# Side-chain swaps in a nanobody against a Rhizobium protein

Our target is a putative quinol monooxygenase from Rhizobium: MIYVIAHLKTHPGKGAEVVSDAAPLIAGTRKEAGCIFYDLYQKPGEPDTLVFVSQWESREALEAHFAEPHIVAFQKATAELVADGRIEVVHSDKVEVL

Our starting nanobody, numbered sequentially along the chain, is: EVQLQASGGGFVQPGGSLRLSCAASGYTSDILMLGWFRQAPGKEREFVSAIRLGRRPVTYYADSVKGRFTISRDNSKNTVYLQMNSLRAEDTATYYCAPANPLFPFHALLGYDYWGQGTQVTVSS

Structure prediction before any mutation:
């Protein structure tokens, strides 16, 4: 069970554009084999700070995701809009739902 | 953290060719994307090329090197190469390889600071 948290900082004023560009990415990703969920959040009051939160069945599913056409399209569309990014891959042994 | 070491630099005339190698030490199974970056004296480090590792490789190039440079991988040696053709004076720099951000491939992973010494490429007549 793998959680992925992708932190993203856009150039000033570019947050809304990146959110718009992410719509095909999100729709395409949710159809991928091994994607459990895939969500994008924008920080309240900080529209240039974004985070993707997702869950994947396996490392193989995650690796296949990063080669999908909708990922490549998003990368190209946002190449000049993204200032910084960090991806955390969390390997969980157990998940408790409260 | 994995350590990546670039090698294969040298002195070459304009129009010449070089092939750089990026060798990994430590655990490499977690690297999803590997990138080449370069830094000329007095300039900031800039993106050159990246390749997605795994069964479906995808390659990326800075506009300034498209058509002249080719990134590739040799899975049998766990090595990534940068073939540099039609070299120009502006390609003169220290070249580094580093893990690239798999979502934003024009950037190294945030917080990555294990750049090593790199490999010098000098293009001069």
């Amino acid at each position: 069970m793998i959680y992925v948290i992708a932190h993203l900082k856009t150039h000033p004023g570019k947050g809304a554009e990146v959110v718009s560009d992410a719509a095909p990415l999100i729709a395409g990703t949710r159809k991928e084999a091994g994607c459990i969920f895939y969500d994008l959040y924008q920080k309240p009051g900080e529209p240039d700070t974004l985070v993707f939160v997702s869950q994947w069945e396996s490392r193989e599913a995650l690796e296949a995701h990063f080669a999908e056409p909708h990922i490549v399209a998003f990368q190209k569309a946002t190449a000049e809009l993204v200032a910084d990014g960090r991806i955390e891959v969390v390997h969980s042994d157990k998940v408790e739902v409260l | 953290e994995v350590q990546l070491q670039a090698s294969g630099g040298g002195f070459v005339q304009p129009g010449g060719s070089l092939r750089l190698s990026c060798a990994a030490s430590g655990y490499t199974s977690d690297i999803l994307m590997l990138g080449w970056f370069r830094q000329a004296p007095g300039k900031e480090r800039e993106f050159v090329s990246a390749i997605r590792l795994g069964r479906r490789p995808v390659t990326y190039y800075a506009d300034s090197v498209k058509g002249r440079f080719t990134i590739s991988r040799d899975n049998s040696k766990n090595t990534v190469y940068l073939q540099m053709n039609s070299l120009r004076a502006e390609d003169t720099a220290t070249y580094y390889c580093a893990p690239a951000n798999p979502l934003f491939p024009f950037h190294a992973l945030l917080g990555y600071d294990y750049w090593g010494q790199g490999t010098q490429v000098t293009v001069s007549s």

Every structure and outcome here is a computed prediction, untested by experiment.

## Round 1

We begin with threonine in place of the binder's Leu103, in CDR3. The starting design, our first reference, has no reliable placement on the target. The swap is predicted to be harmful. The variant cannot be placed either, so contacts offer no explanation.

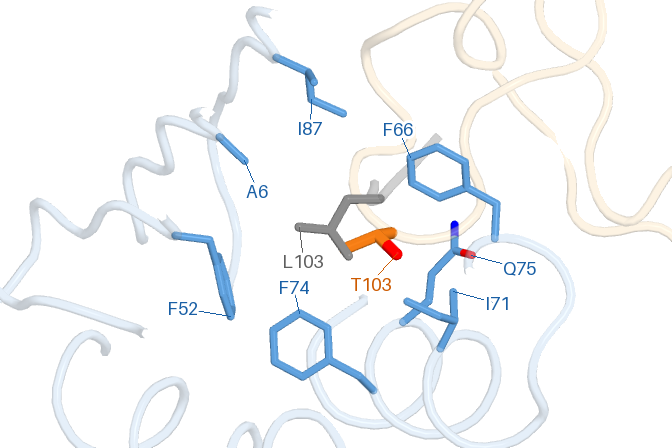
Threonine in place of Leu103 near target Phe52, Phe74 and Ile87, with the old side chain gray, the new one orange and target residues blue. The close-ups each come from a single predicted structure, whose polar contacts are dashed; the text goes by what most predictions agree on, which may be fewer bonds.

## Round 2

Next comes lysine in place of CDR3's Leu110, again without known contacts. Predicted affinity increases, and this becomes the reference. A binding pose emerges, with lysine hydrogen-bonding to the backbone of target Val82 and resting against Ala83. Its amine, which leucine lacks, may help anchor the loop.

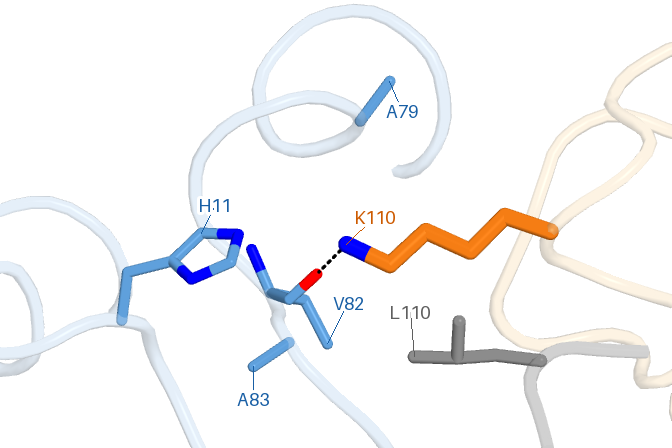
Lysine in place of Leu110 near target Val82 and Ala83, with the old binder laid onto the new pose.

## Round 3

Now we put phenylalanine in place of Leu32 (CDR1) and aspartate in place of Asn101 (CDR3). Leu32 lies against target Arg59, Glu63 and Phe66, while Asn101 hydrogen-bonds to the backbone of target Gly85. The pair is expected to hurt badly. The pose becomes uncertain, perhaps because aspartate cannot donate a hydrogen bond, though either swap could be responsible.

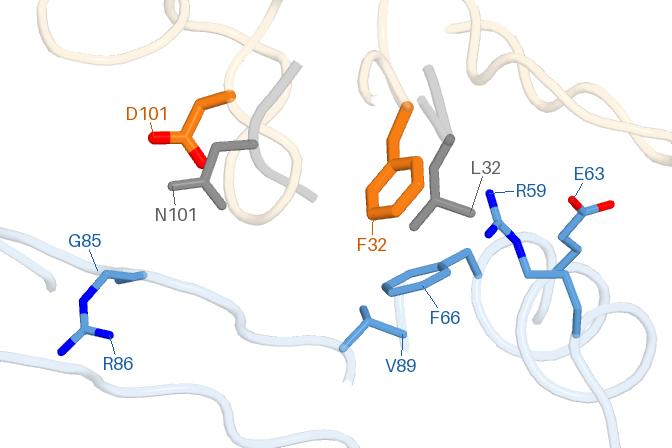
Phenylalanine in place of Leu32 and aspartate in place of Asn101, with target Arg59, Glu63, Phe66 and Gly85.

## Round 4

We try glutamate in place of Ser29 (CDR1) and arginine in place of His107 (CDR3). Neither old residue touches the target consistently. This is a much poorer predicted binder. It has no dependable pose, and the contacts do not tell us why.

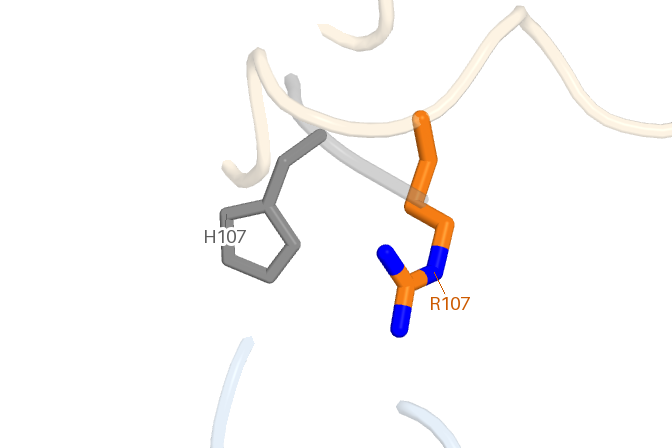
Arginine in place of His107, laid onto the earlier design's pose, with no target residue close enough to draw.

## Round 5

In CDR2, we put asparagine in place of Arg52, which leans on target Ala67. The swap is predicted to be helpful, and we keep it. Asparagine hydrogen-bonds to the backbone of target Phe66, so a short, neutral side chain may fit better beside this helix.

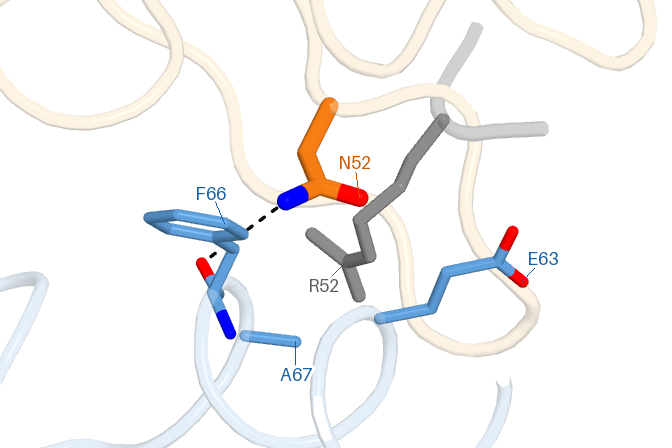
Asparagine in place of Arg52, beside target Glu63, Phe66 and Ala67.

## Round 6

Here we have alanine in place of Leu32, which contacts target Glu63 and Phe66, and glutamine in place of CDR3's Pro105, which contacts target Gln75. Predicted affinity decreases sharply. The pose is no longer reliable. Lost hydrophobic bulk or a looser loop could each explain that.

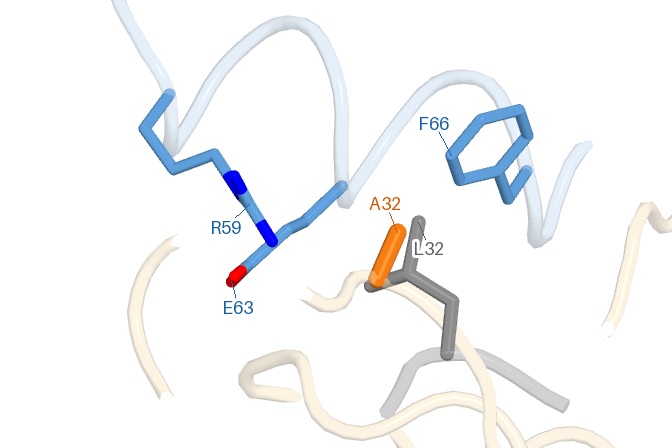
Alanine in place of Leu32, beside target Arg59, Glu63 and Phe66.

## Round 7

Glutamate in place of Ser29 returns, this time alone. The serine only grazes target Arg59 and Glu63. The swap is expected to help, giving us a new reference. Glu29 makes a backbone hydrogen bond to target Arg59, while binder Asp30 loses one and binder Arg56 settles against target Ala67. Charge attraction to Arg59 may contribute, although no salt bridge appears.

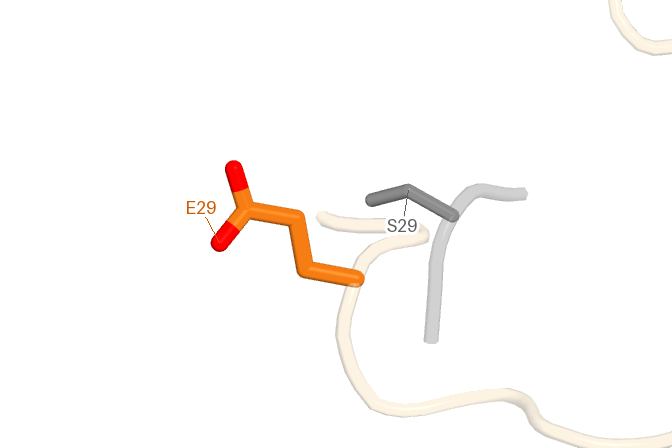
Glutamate in place of Ser29, with no target residue close enough to draw.

## Round 8

What about arginine in place of His107 alone? The histidine just brushes target Val82 and Ala83. The variant is a poorer predicted binder. Yet arginine hydrogen-bonds to the backbone of both residues, and binder Asp30 regains its bond to target Arg59. These contacts leave the loss unexplained: extra hydrogen bonds do not guarantee a better design.

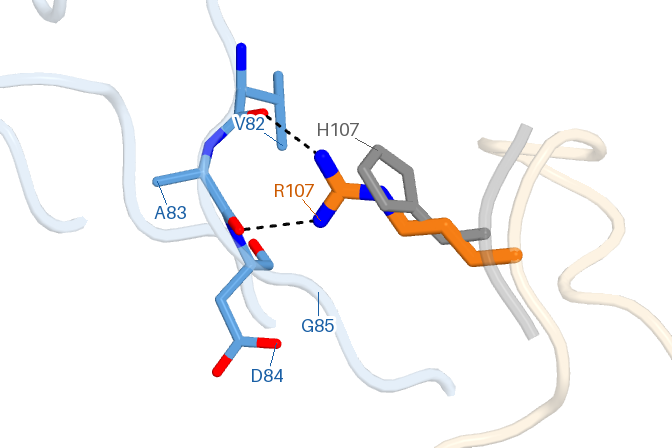
Arginine in place of His107, beside target Val82, Ala83 and Asp84.

## Round 9

We combine phenylalanine in place of Leu32 with arginine in place of CDR3's Leu109. Leu32 meets target Arg59, Glu63 and Phe66, whereas Leu109 has no lasting contact. Predicted affinity increases, and both swaps carry forward. Phe32 keeps those partners and adds target Leu62, and binder His107 now rests on target Ala83. Arg109 finds no regular partner. Fuller hydrophobic packing is a plausible reason, but we cannot divide the credit.

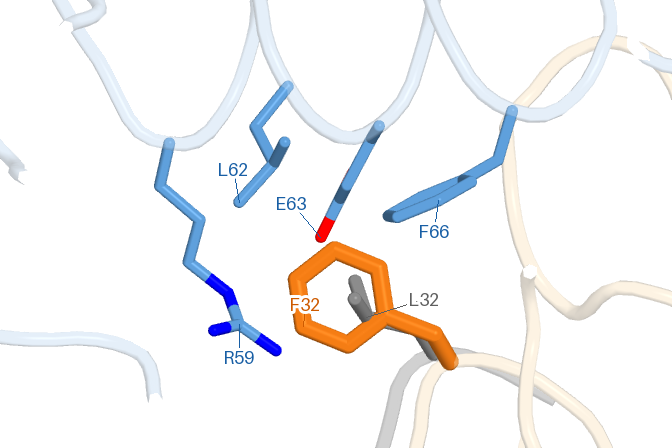
Phenylalanine in place of Leu32, beside target Arg59, Leu62, Glu63 and Phe66.

## Round 10

Now consider lysine in place of Arg56, a CDR2 residue that lies against target Ala67 and hydrogen-bonds to its backbone. The swap is predicted to be harmless but brings no real gain, so arginine stays. Lysine hardly reaches Ala67, suggesting that this contact is dispensable.

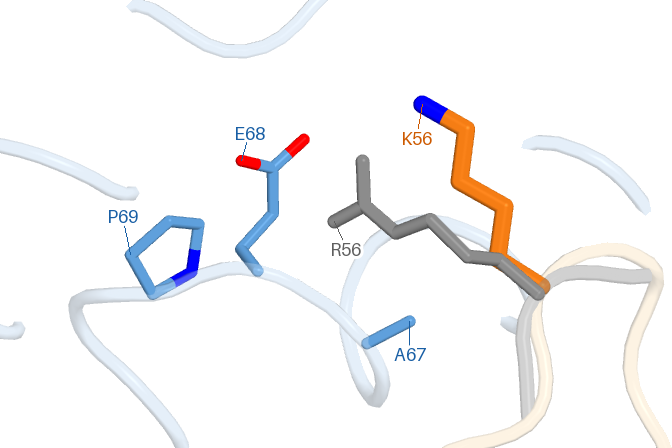
Lysine in place of Arg56, near target Ala67, Glu68 and Pro69.

## Round 11

We put valine in place of Phe32 and aspartate in place of Asn52. Phe32 covers target Arg59, Leu62, Glu63 and Phe66, while Asn52 now only skims target Phe66 and Ala67. Together they are predicted to be very harmful. Valine retains only Phe66, and aspartate remains marginal. Binder Glu29 and Arg56 lose their hydrogen bonds, though Arg56 gains a salt bridge to target Glu68. Reduced packing may be the cost, but aspartate's charge could matter too.

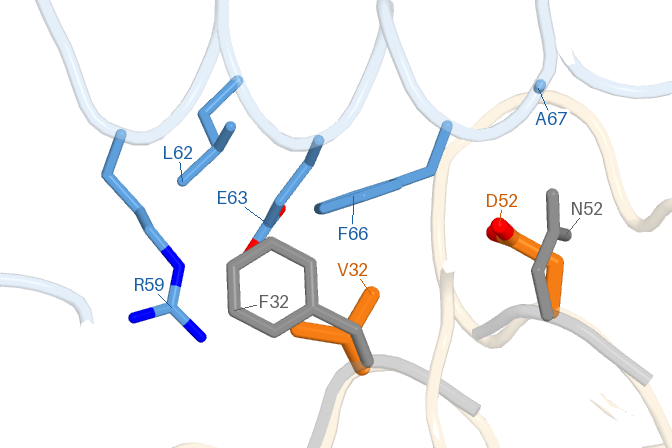
Valine in place of Phe32 and aspartate in place of Asn52, with target Leu62, Glu63, Phe66 and Ala67.

## Round 12

Next is arginine in place of the lightly engaged Asn52, with alanine in place of Pro102. This CDR3 proline sits against target Phe66 and Ile87, and its backbone hydrogen-bonds to target Gln75. Predicted affinity decreases steeply. Arginine forms a salt bridge with target Glu63, but alanine scarcely reaches Ile87. The pose shifts, pulling binder Phe32 off target Arg59 and Leu62. The salt bridge apparently cannot repay the lost packing.

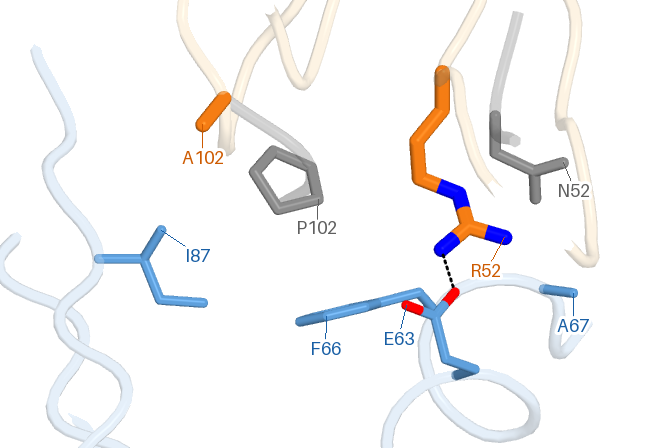
Arginine in place of Asn52 and alanine in place of Pro102, with target Glu63, Phe66 and Ile87.

## Round 13

Arginine in place of Asn52 now comes with methionine in place of Glu29, whose backbone bonds to target Arg59. We get a far poorer predicted binder. Arginine touches target Phe66 and bonds to the backbone of Glu63, but methionine holds no contact, and binder Arg56 loses its bond to target Ala67. Both swaps undo earlier gains, so both may contribute.

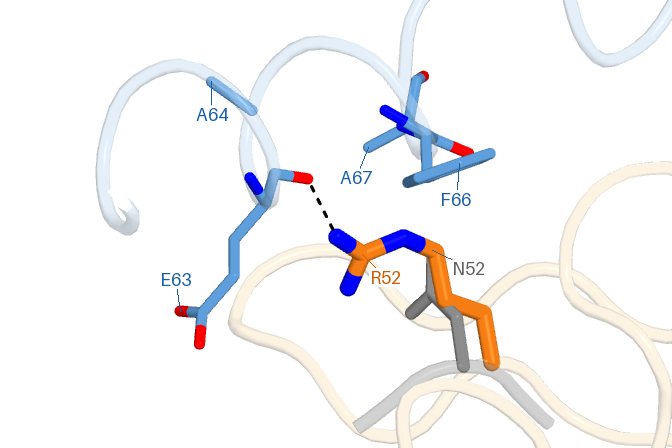
Arginine in place of Asn52, beside target Glu63, Phe66 and Ala67.

## Round 14

We try proline in place of Leu103, which nestles against target Phe52 and Phe74. This is expected to hurt greatly. Proline touches target Ile87 instead, binder Asn101 and Pro102 lose that residue, and binder Phe104 leaves target Phe74. Like threonine, proline probably lacks leucine's hydrophobic reach, and it may also distort the loop.

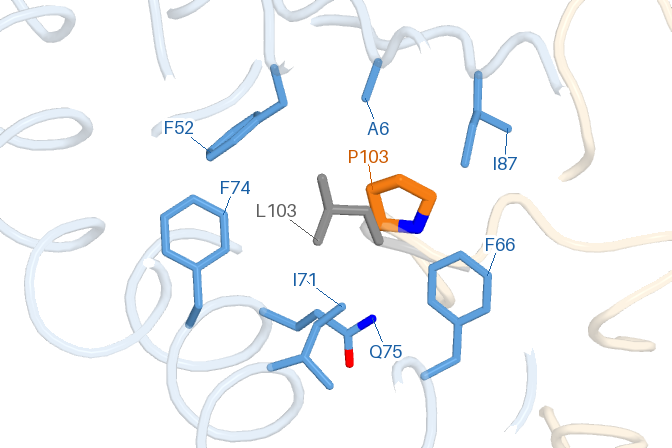
Proline in place of Leu103, near target Phe52, Phe74 and Ile87.

## Round 15

Take leucine in place of Pro102 and glutamine in place of Pro105. The first proline contacts target Phe66, Ile87 and Gln75, and the second Gln75. The combination is predicted to be severely harmful. No trustworthy pose remains, possibly because these rigid rings hold CDR3 in shape.

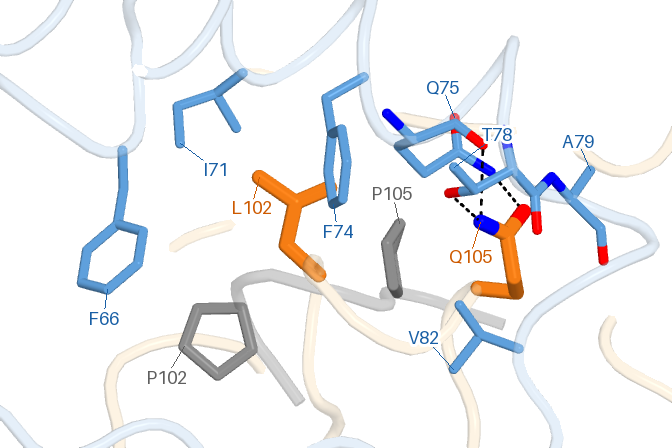
Leucine in place of Pro102 and glutamine in place of Pro105, with target Phe66, Phe74 and Gln75.

## Round 16

Now we have only leucine in place of Pro105, the neighbor of target Gln75. Predicted affinity decreases. Leucine still touches Gln75, but binder Phe104 trades target Phe74 for Gly85, and binder Arg56 loses its bond to target Ala67. The proline seems to matter by positioning the loop.

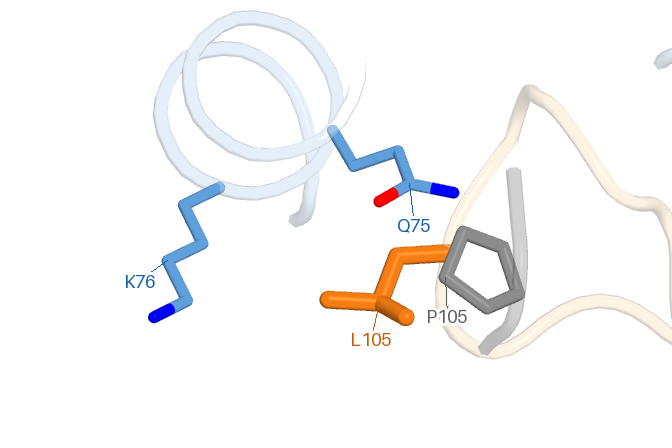
Leucine in place of Pro105, beside target Gln75 and Lys76.

## Round 17

We put tryptophan in place of both Asp30 (CDR1) and Phe106 (CDR3). Asp30 hardly touches target Arg59, and Phe106 rests on target Ala79. This is a better predicted binder, and we keep both swaps. Trp30 spreads across target Arg59, Val89 and His91, while Trp106 adds target Gln75 to Ala79. Binder Leu103 also gains a backbone hydrogen bond to Gln75. The larger rings probably cover more surface, though neither is tested alone.

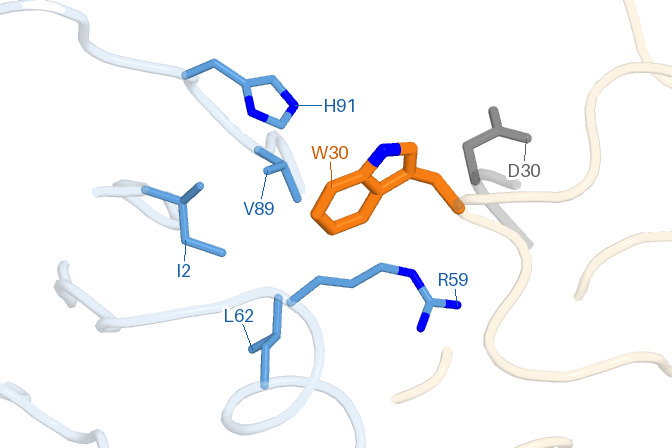
Tryptophan in place of Asp30, beside target Arg59, Val89 and His91.

## What this target wants

The best design is the one from round 17, a far better predicted binder than the start, with a confidently modelled interface. It carries Glu29, Trp30, Phe32, Asn52, Trp106, Arg109 and Lys110.

Its sequence is: EVQLQASGGGFVQPGGSLRLSCAASGYTEWIFMLGWFRQAPGKEREFVSAINLGRRPVTYYADSVKGRFTISRDNSKNTVYLQMNSLRAEDTATYYCAPANPLFPWHARKGYDYWGQGTQVTVSS

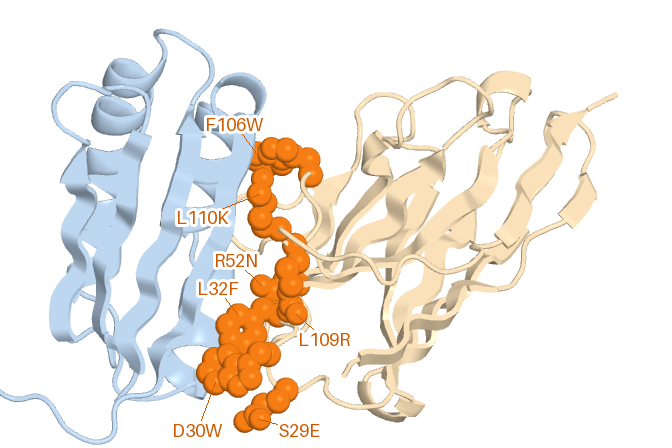
The final complex, with the target pale blue, the binder pale orange and side chains that differ from the start as orange spheres.

The predictions favor a hydrophobic, proline-braced CDR3. Pro102 meets target Phe66 and Ile87, Leu103 meets target Phe52 and Phe74, and Phe104 meets target Leu8, Phe74 and Val82. Pro105 and Trp106 lie against target Gln75, which hydrogen-bonds to the binder's framework Tyr60 and to its backbone at 102 and 103.

In CDR1, they favor large aromatics at 30 and 32, around target Arg59, with glutamate at 29. Elsewhere, they prefer asparagine at binder position 52 and lysine at 110, which finishes in a salt bridge with target Asp84. Position 56 accepts arginine or lysine.

They argue against shortening Leu103, replacing Pro105, or putting arginine at 52 or 107. Shrinking residue 32, replacing Pro102 and putting aspartate at 101 also look risky, though each was tried only alongside another swap.